Side-chain changes in a minibinder against an Armatimonadota nucleotidyltransferase domain protein

The target is a nucleotidyltransferase domain-containing protein from an Armatimonadota bacterium, or possibly one domain of it: MEMRRFSLSPEQKQQVKAQIQHLLESREEVLFAYLHGSFLLDVPFEDIDIAVYLREDMVSNGEWLKTAFRLADTIEGRLGLPVDVQVLNTAPRGVQFTGSAGELLCSRDEEFRCRFVERLWLEIMDFDYHARQMLKEALQG

The starting design is a minibinder of 63 residues: RRRRYLKRLVRKFSKDVGSFYRIYLIAREKNPDSEKVLDLFLRMISESLEDFLKNLKIVEKFD

Predicted complex (target, then binder):
């Protein structure tokens, strides 16, 4: 299915970021969140990609996927732009890397977030030097 | 309802694969002969496919 592309000025994008930040900061289940994907680039985008890490007690009830969909619906409804929400808690390592390589939107626990990112790097360091260089460059990007 | 969630899952998986491919291209440019670069790329795709299939089963159980 073909998706519409949107073009926003840098000022408009900053206003959108601020709205998302305010929405996510009101959600107690969101421990931290990143903005990632093509919205961060100076090109038209099809949707706004948001990666969230949920409180573990909100994930353990098995409803995390519904929570992600409801967050996307809420933000989408507020912005009038398509939104995708990725839960980092249960995501594969590749998705955790791409999601957390973006722009930090909010955090309720910086110590935990830093440990999460550190654990990702430690797991990568089990690979040889070249694999580590590749991932460092992707995360800078 | 369910159809919209399915569309989101498919789109998410497609975008993830695209992101992994871009990472792979960057790494290969720097390390053209490295089997480990290709292996990492294939592992990221495989893990995301498994996650996608698991989430499809979860969405099928939605009302």
């Amino acid at each position: 299915m073909e998706m519409r592309r949107f073009s926003l000025s840098p000022e408009q994008k900053q206003q959108v970021k601020a709205q998302i930040q305010h929405l996510l900061e009101s959600r107690e289940e969101v421990l931290f969140a990143y903005l990632h994907g093509s919205f961060l680039l100076d090109v038209p985008f099809e949707d706004i990609d948001i990666a969230v890490y949920l409180r573990e007690d909100m994930v353990s009830n098995g409803e995390w996927l519904k929570t992600a969909f409801r967050l996307a619906d809420t933000i989408e409804g507020r912005l009038g732009l398509p939104v995708d929400v990725q839960v980092l808690n249960t995501a594969p390592r590749g998705v955790q890397f791409t999601g957390s390589a973006g722009e930090l939107l909010c955090s309720r626990d910086e110590e935990f977030r830093c440990r999460f990112v550190e654990r990702l790097w430690l797991e990568i360091m089990d690979f040889d030097y070249h694999a580590r260089q590749m991932l460092k460059e992707a995360l800078q990007g | 309802r369910r159809r919209r969630y399915l569309k989101r899952l498919v789109r998410k998986f497609s975008k993830d694969v695209g992101s992994f491919y871009r990472i792979y291209l960057i790494a290969r440019e720097k390390n053209p002969d490295s089997e480990k670069v290709l292996d990492l790329f294939l592992r990221m795709i495989s893990e995301s496919l498994e996650d996608f299939l698991k989430n499809l089963k979860i969405v099928e159980k939605f009302d």

The site is mostly helical, with contributions from strands and loops, and the binder meets it with two helices. Basic side chains on helix 1 pair with target D47, D49, D73 and E76. Both helices rest against target F69, and further nonpolar contacts run past target G94 and V95 toward F127 and L135. Every structure here is computed, and every statement about binding comes from a prediction, not a measurement. Each mutant is built on the current lead, which at first is the starting design.

Mutant 1. Judged against the current lead, E47I is predicted to confer greatly diminished binding. Binder E47, on helix 2, only grazes target P92 and R93, and with isoleucine there the complex cannot be modelled reliably. A negative charge near R93 may matter more than so light a contact suggests.

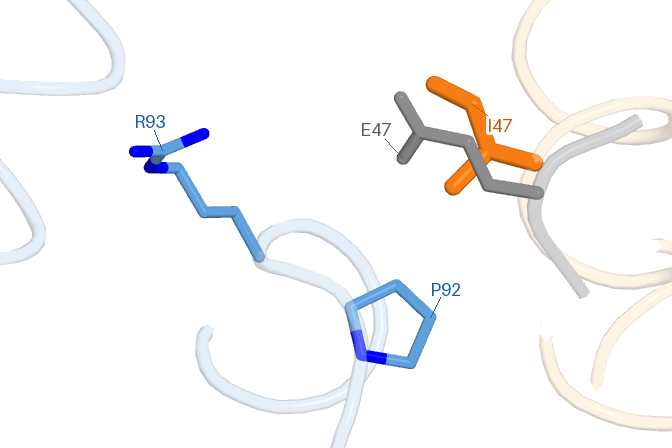
Binder change E47I beside target P92 and R93, with the old side chain gray, the new one orange and the target's residues blue. Throughout, dashed lines are the polar contacts of just the one model drawn; the discussion ignores those that don't recur across predictions.

Mutant 2. After F20S/F62Y, the binder is expected to bind more loosely. In the lead, F20 on helix 1 covers target G94, V95 and T98, while F62 in the terminal loop lies against target K66 and F69. The mutant's placement is uncertain. Trading a phenyl ring for a small polar serine is a plausible cost, but the two changes cannot be separated.

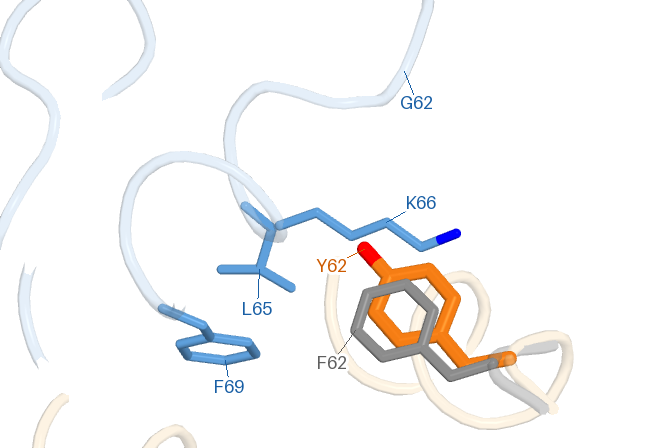
Binder change F62Y with target L65, K66 and F69.

Mutant 3. Once Y5F is in the sequence, predicted affinity is about the same, and the lead stays. Either ring at this helix 1 position rests on target F69, so the hydroxyl appears dispensable. Elsewhere, binder I23 and A27 lose touch with target A138 and M134, and binder K36 shifts from target D128 to M134.

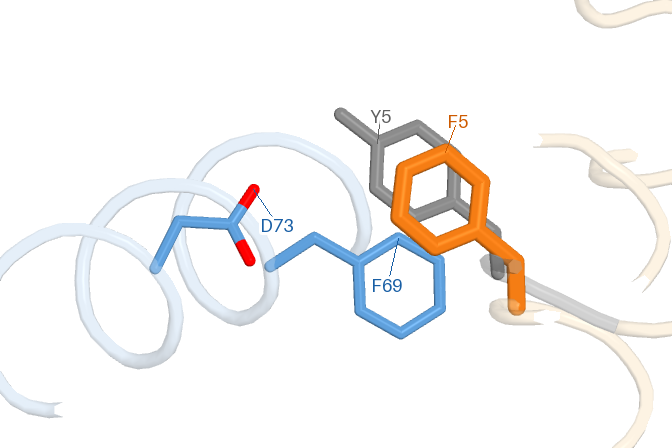
Binder change Y5F with target F69 and D73.

Mutant 4. Computed affinity for the target after R8F is reduced. Binder R8, on helix 1, forms salt bridges with target D73 and E76, lies along target F69 and hydrogen-bonds to its backbone. No dependable arrangement emerges for phenylalanine. A rigid, bulky ring may fit poorly at this acidic edge, where a flexible chain can adapt.

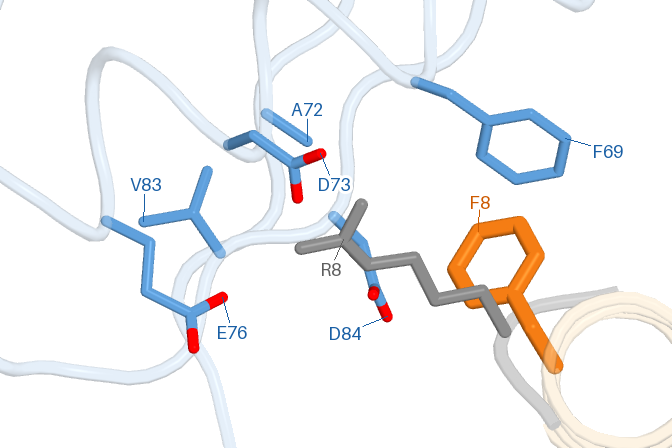
Binder change R8F with target F69, D73 and E76.

Mutant 5. In the A27V/E47R mutant, modelled recognition of the target is far poorer than in the current lead. Beforehand, A27 on helix 1 touches target M134 and binder E47 sits near target R93; afterward, the geometry is too uncertain to read. Placing one arginine beside another could cause repulsion, although the valine may also contribute.

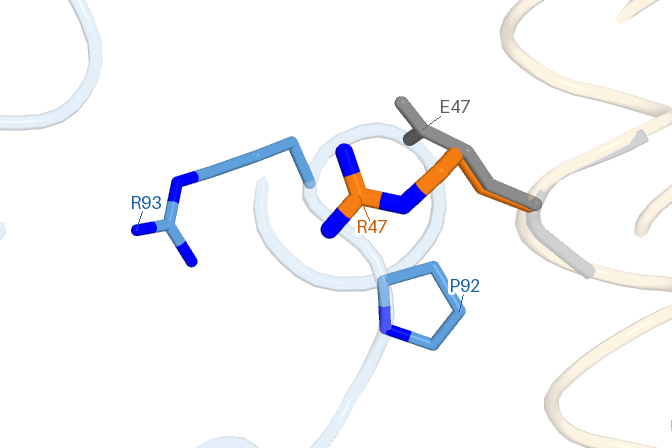
Binder change E47R with target P92 and R93.

Mutant 6. Judged against the current lead, E47V confers diminished binding in the prediction. The glancing contact with target P92 and R93 again gives way to a poorly defined complex. All three replacements of binder E47 remove its carboxylate, which suggests that the charge is useful. The contacts do not explain why valine costs less than isoleucine.

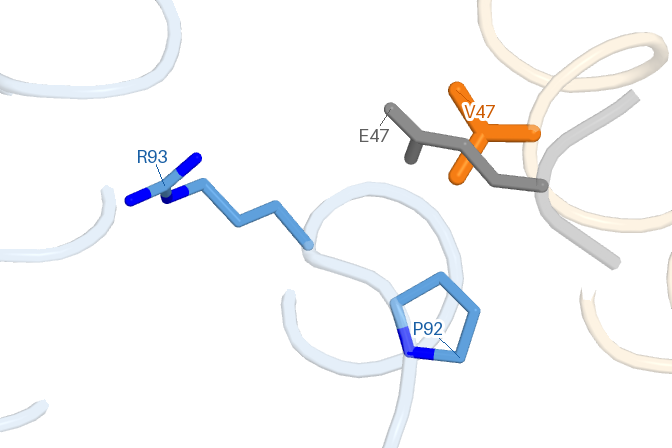
Binder change E47V with target P92 and R93.

Mutant 7. After K30R, the binder is predicted to bind tighter, and this mutant becomes the current lead. At the end of helix 1, lysine both leans on target E137 and forms a salt bridge with it, whereas arginine keeps only the bridge. A guanidinium group may pair better with the carboxylate, but no added contact accounts for the gain.

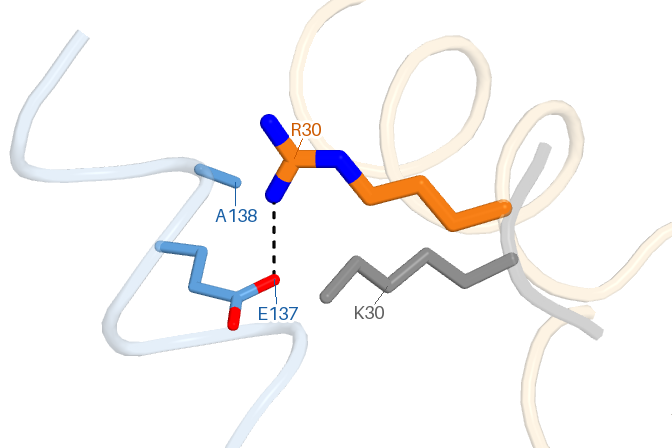
Binder change K30R with target E137 and A138.

Mutant 8. Once N31W/N55M is in the sequence, affinity is expected to be lower. In the loop between the binder's helices, W31 keeps asparagine's contact with target M134 and adds H130. On helix 2, M55 keeps target L65 and adds W64, and binder F62 also reaches L65. These additions leave the loss unexplained, so more contact need not mean a better design.

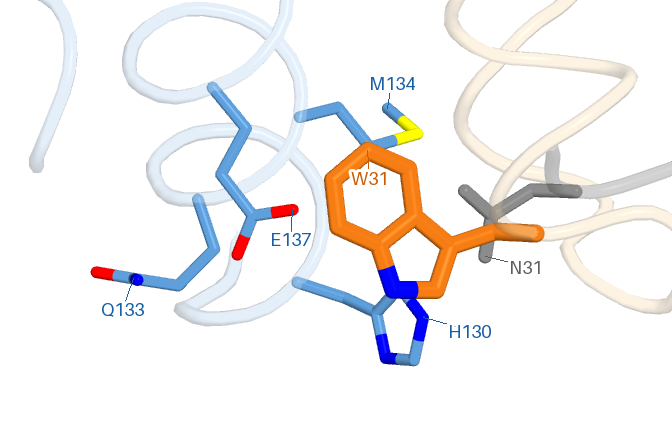
Binder change N31W with target H130 and M134.

Mutant 9. Predicted affinity after Y5K is essentially unchanged, and the change is not kept. Lysine lies against target F69 as tyrosine does, presumably through its methylene groups, while binder R8 loses its hydrogen bond to the F69 backbone. Binder position 5 does not seem to require a ring.

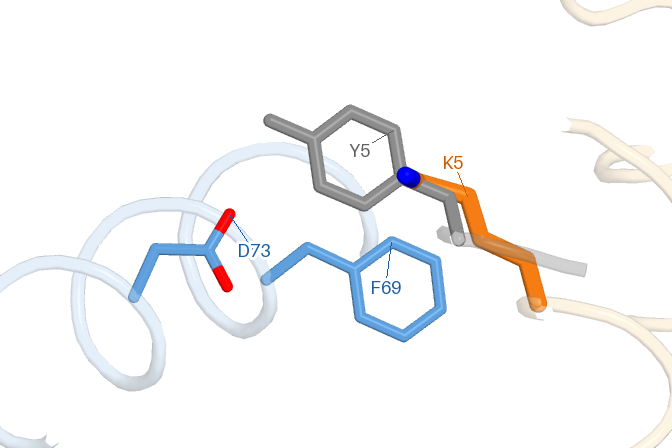
Binder change Y5K with target F69 and D73.

Mutant 10. In the D16N/M44F mutant, predicted recognition improves over the current lead, and both changes carry forward. On helix 1, N16 touches target V95 just as aspartate does. On helix 2, F44 retains methionine's contact with target G94 and adds I124. Binder K12 also trades its contact with target Q86 for a salt bridge to D84 and a hydrogen bond to the V85 backbone. Removing a charge beside a nonpolar residue could help, as could a larger hydrophobic surface, but neither is tested alone.

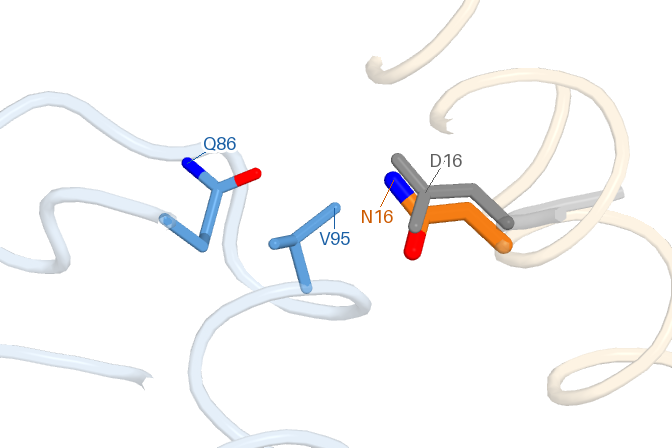
Binder change D16N with target Q86 and V95.

Mutant 11. Judged against the current lead, R8M/R11K confers no appreciable change in computed binding, so the lead stands. Binder M8 stays on target F69 but gives up the salt bridges to D73 and E76. One turn along helix 1, K11 keeps arginine's bridges to target E46 and D47 without its packing against M3 and E46. Binder F44 picks up target F97. In this setting the charge at position 8 seems expendable, which points toward shape as the trouble with R8F.

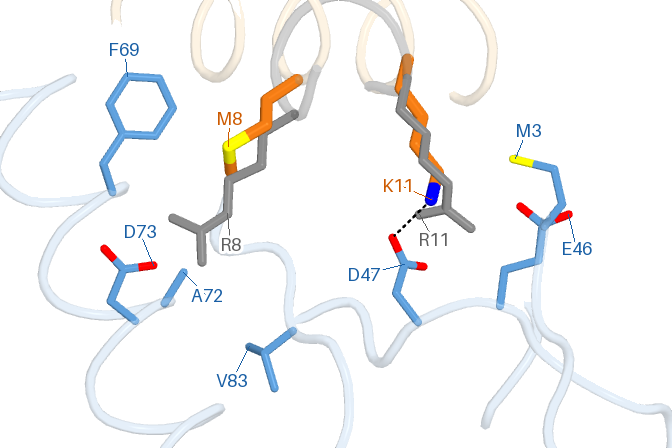
Binder changes R8M/R11K with target M3, E46, D47, F69 and D73.

Mutant 12. After K15Y, the binder is modelled as binding more loosely. K15 on helix 1 bridges target D47 and D49, whereas tyrosine rests against target G37 and D49 and hydrogen-bonds to the G37 backbone. Binder R11 and K12 also lose their bridges to target E46 and D84, and binder L9 leaves target L65. The new neutral contacts apparently cannot replace the charge pairing.

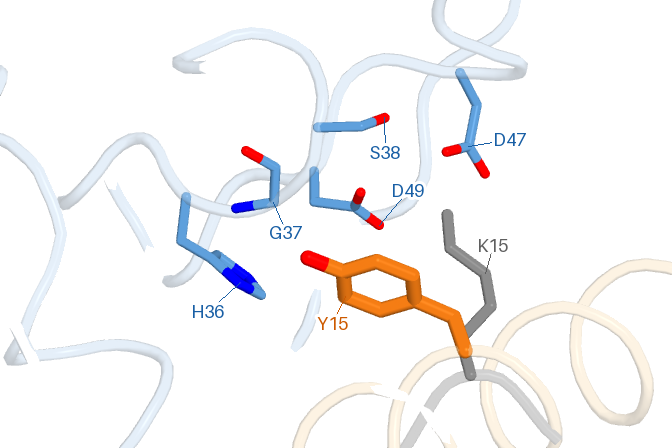
Binder change K15Y with target G37, D47 and D49.

Mutant 13. Once K12R is in the sequence, expected affinity is much as before, and lysine is retained. Both side chains reach from helix 1 to target D84 and the V85 backbone, and arginine also touches Q86. Binder N16 gains a hydrogen bond to target Q86 and binder I23 meets target L135, while binder V59 leaves target F69. Either basic residue seems to serve.

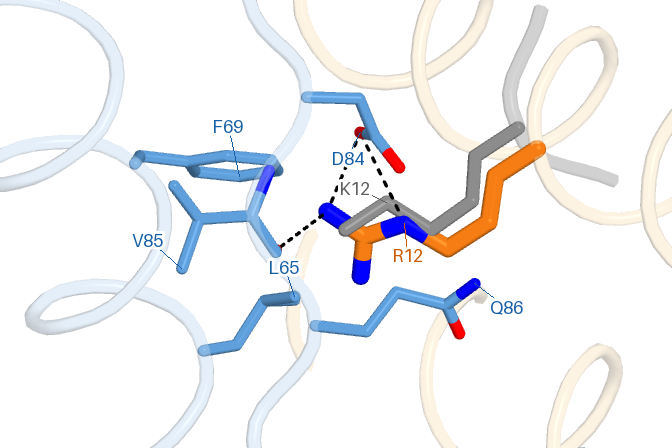
Binder change K12R with target D84, V85 and Q86.

Mutant 14. Modelled affinity after A27L is improved, making this mutant the current lead. Alanine at this helix 1 position has no consistent partner in the preceding lead, but leucine reaches target L135. The longer side chain probably closes a gap and buries nonpolar surface.

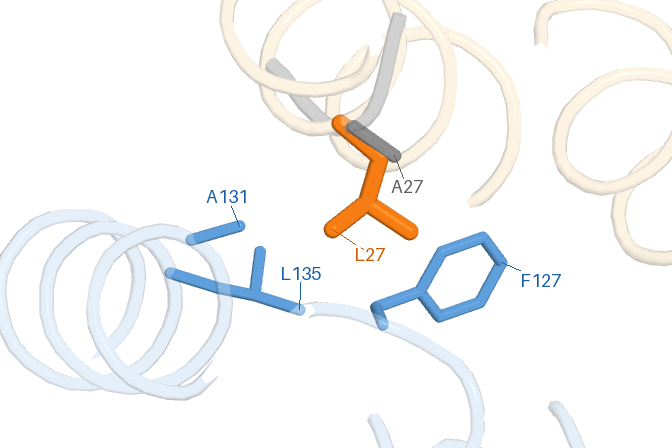
Binder change A27L with target F127, A131 and L135.

Mutant 15. In the R11I/K36I mutant, computed recognition is poorer than in the current lead. Binder I11 only brushes target M3 and D47, forfeiting arginine's salt bridges to E46 and D47. On helix 2, I36 meets target F127 as lysine does, and binder K12 and N16 gain contacts with target Q86. The lost bridges are the likelier cause, though the pairing prevents a firm assignment.

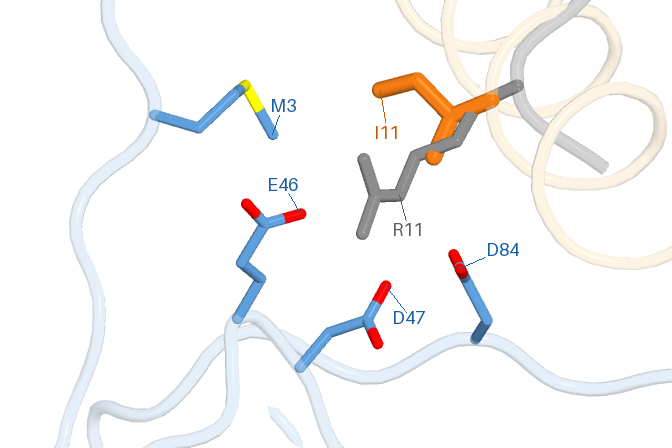
Binder change R11I with target M3, E46 and D47.

Mutant 16. Judged against the current lead, Y5H/S19H is predicted to diminish binding. Both helix 1 positions keep their partners, target F69 for position 5 and target T98 for position 19, so the contacts offer no explanation. Histidine might pack less well than tyrosine at one site or crowd the space serine occupies at the other.

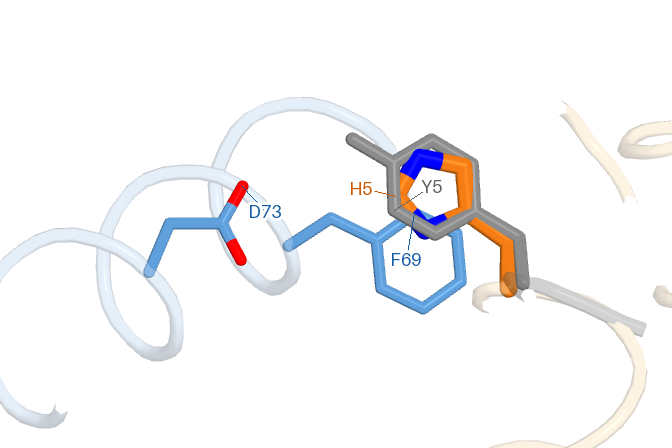
Binder change Y5H with target F69 and D73.

Mutant 17. After Y5W/K36L, the binder is expected to hold the target more loosely. Binder W5 keeps target F69 and adds K66, binder L36 stays on target F127, and binder R4 gains a salt bridge to target E76. None of this explains the decline. As in mutant 15, K36 becomes aliphatic, but a second change clouds the result each time.

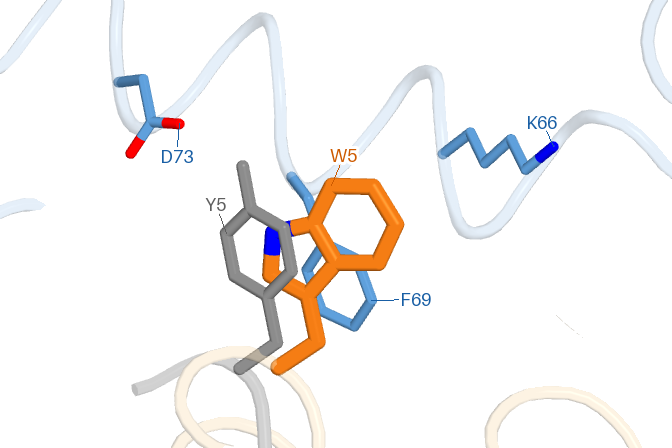
Binder change Y5W with target K66, F69 and D73.

Mutant 18. Once K15L/D63E is in the sequence, predicted affinity is far lower. Binder L15 lies against target D49 but cannot form lysine's salt bridges to D47 and D49. The binder's last residue has no lasting target contact as either aspartate or glutamate. Together with K15Y, this suggests that the acidic pair needs a positive partner, although D63E is not tested separately.

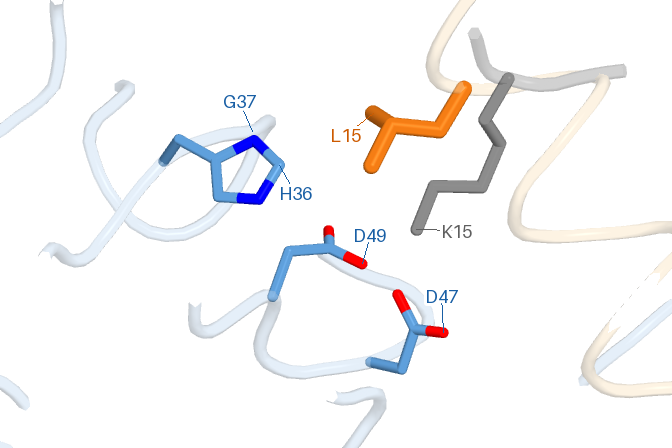
Binder change K15L with target D47 and D49.

The best design carries D16N/A27L/K30R/M44F and is predicted, with a confidently modelled interface, to bind far better than the start: RRRRYLKRLVRKFSKNVGSFYRIYLILRERNPDSEKVLDLFLRFISESLEDFLKNLKIVEKFD

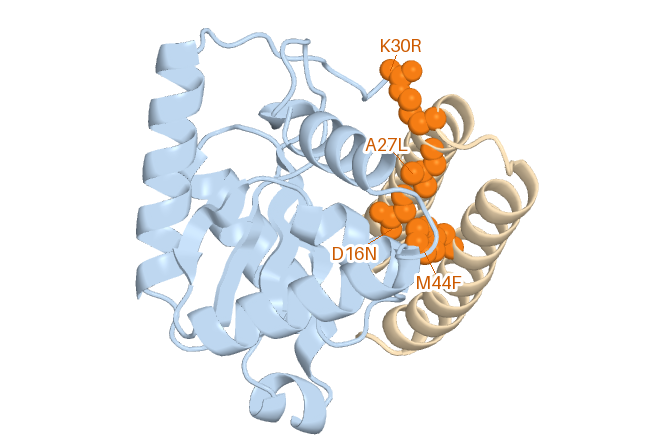
The whole final complex, with the target pale blue, the binder pale orange and the side chains that differ from the start as orange spheres.

Against this target, the predictions favor a binder that matches charge locally. Binder positions 11 and 15 are best kept basic, facing target E46, D47 and D49, with the clearest evidence at K15. Position 12 accepts lysine or arginine near target D84 and V85. Binder position 47 favors glutamate, which forms a salt bridge with target R93 in the final model. Arginine is preferred to lysine at binder position 30, although its bridge to target E137 does not persist in that model.

The predictions also favor well-fitted nonpolar contacts: binder L27 against target L135, binder F20 over target G94, V95 and T98, and the combination of binder N16 and F44 beside target V95 and G94. Of these, only L27 is supported by a single change. Around target F69 there is some latitude, since binder position 5 tolerates tyrosine, phenylalanine or lysine, and position 8 tolerates methionine alongside R11K.

The predictions disfavor nonpolar or basic residues at binder position 47, uncharged residues at 15 and probably 11, and phenylalanine at 8. Paired changes also counsel caution about shrinking F20, making K36 aliphatic, or adding bulk such as tryptophan at positions 5 and 31, even when it touches more of the target.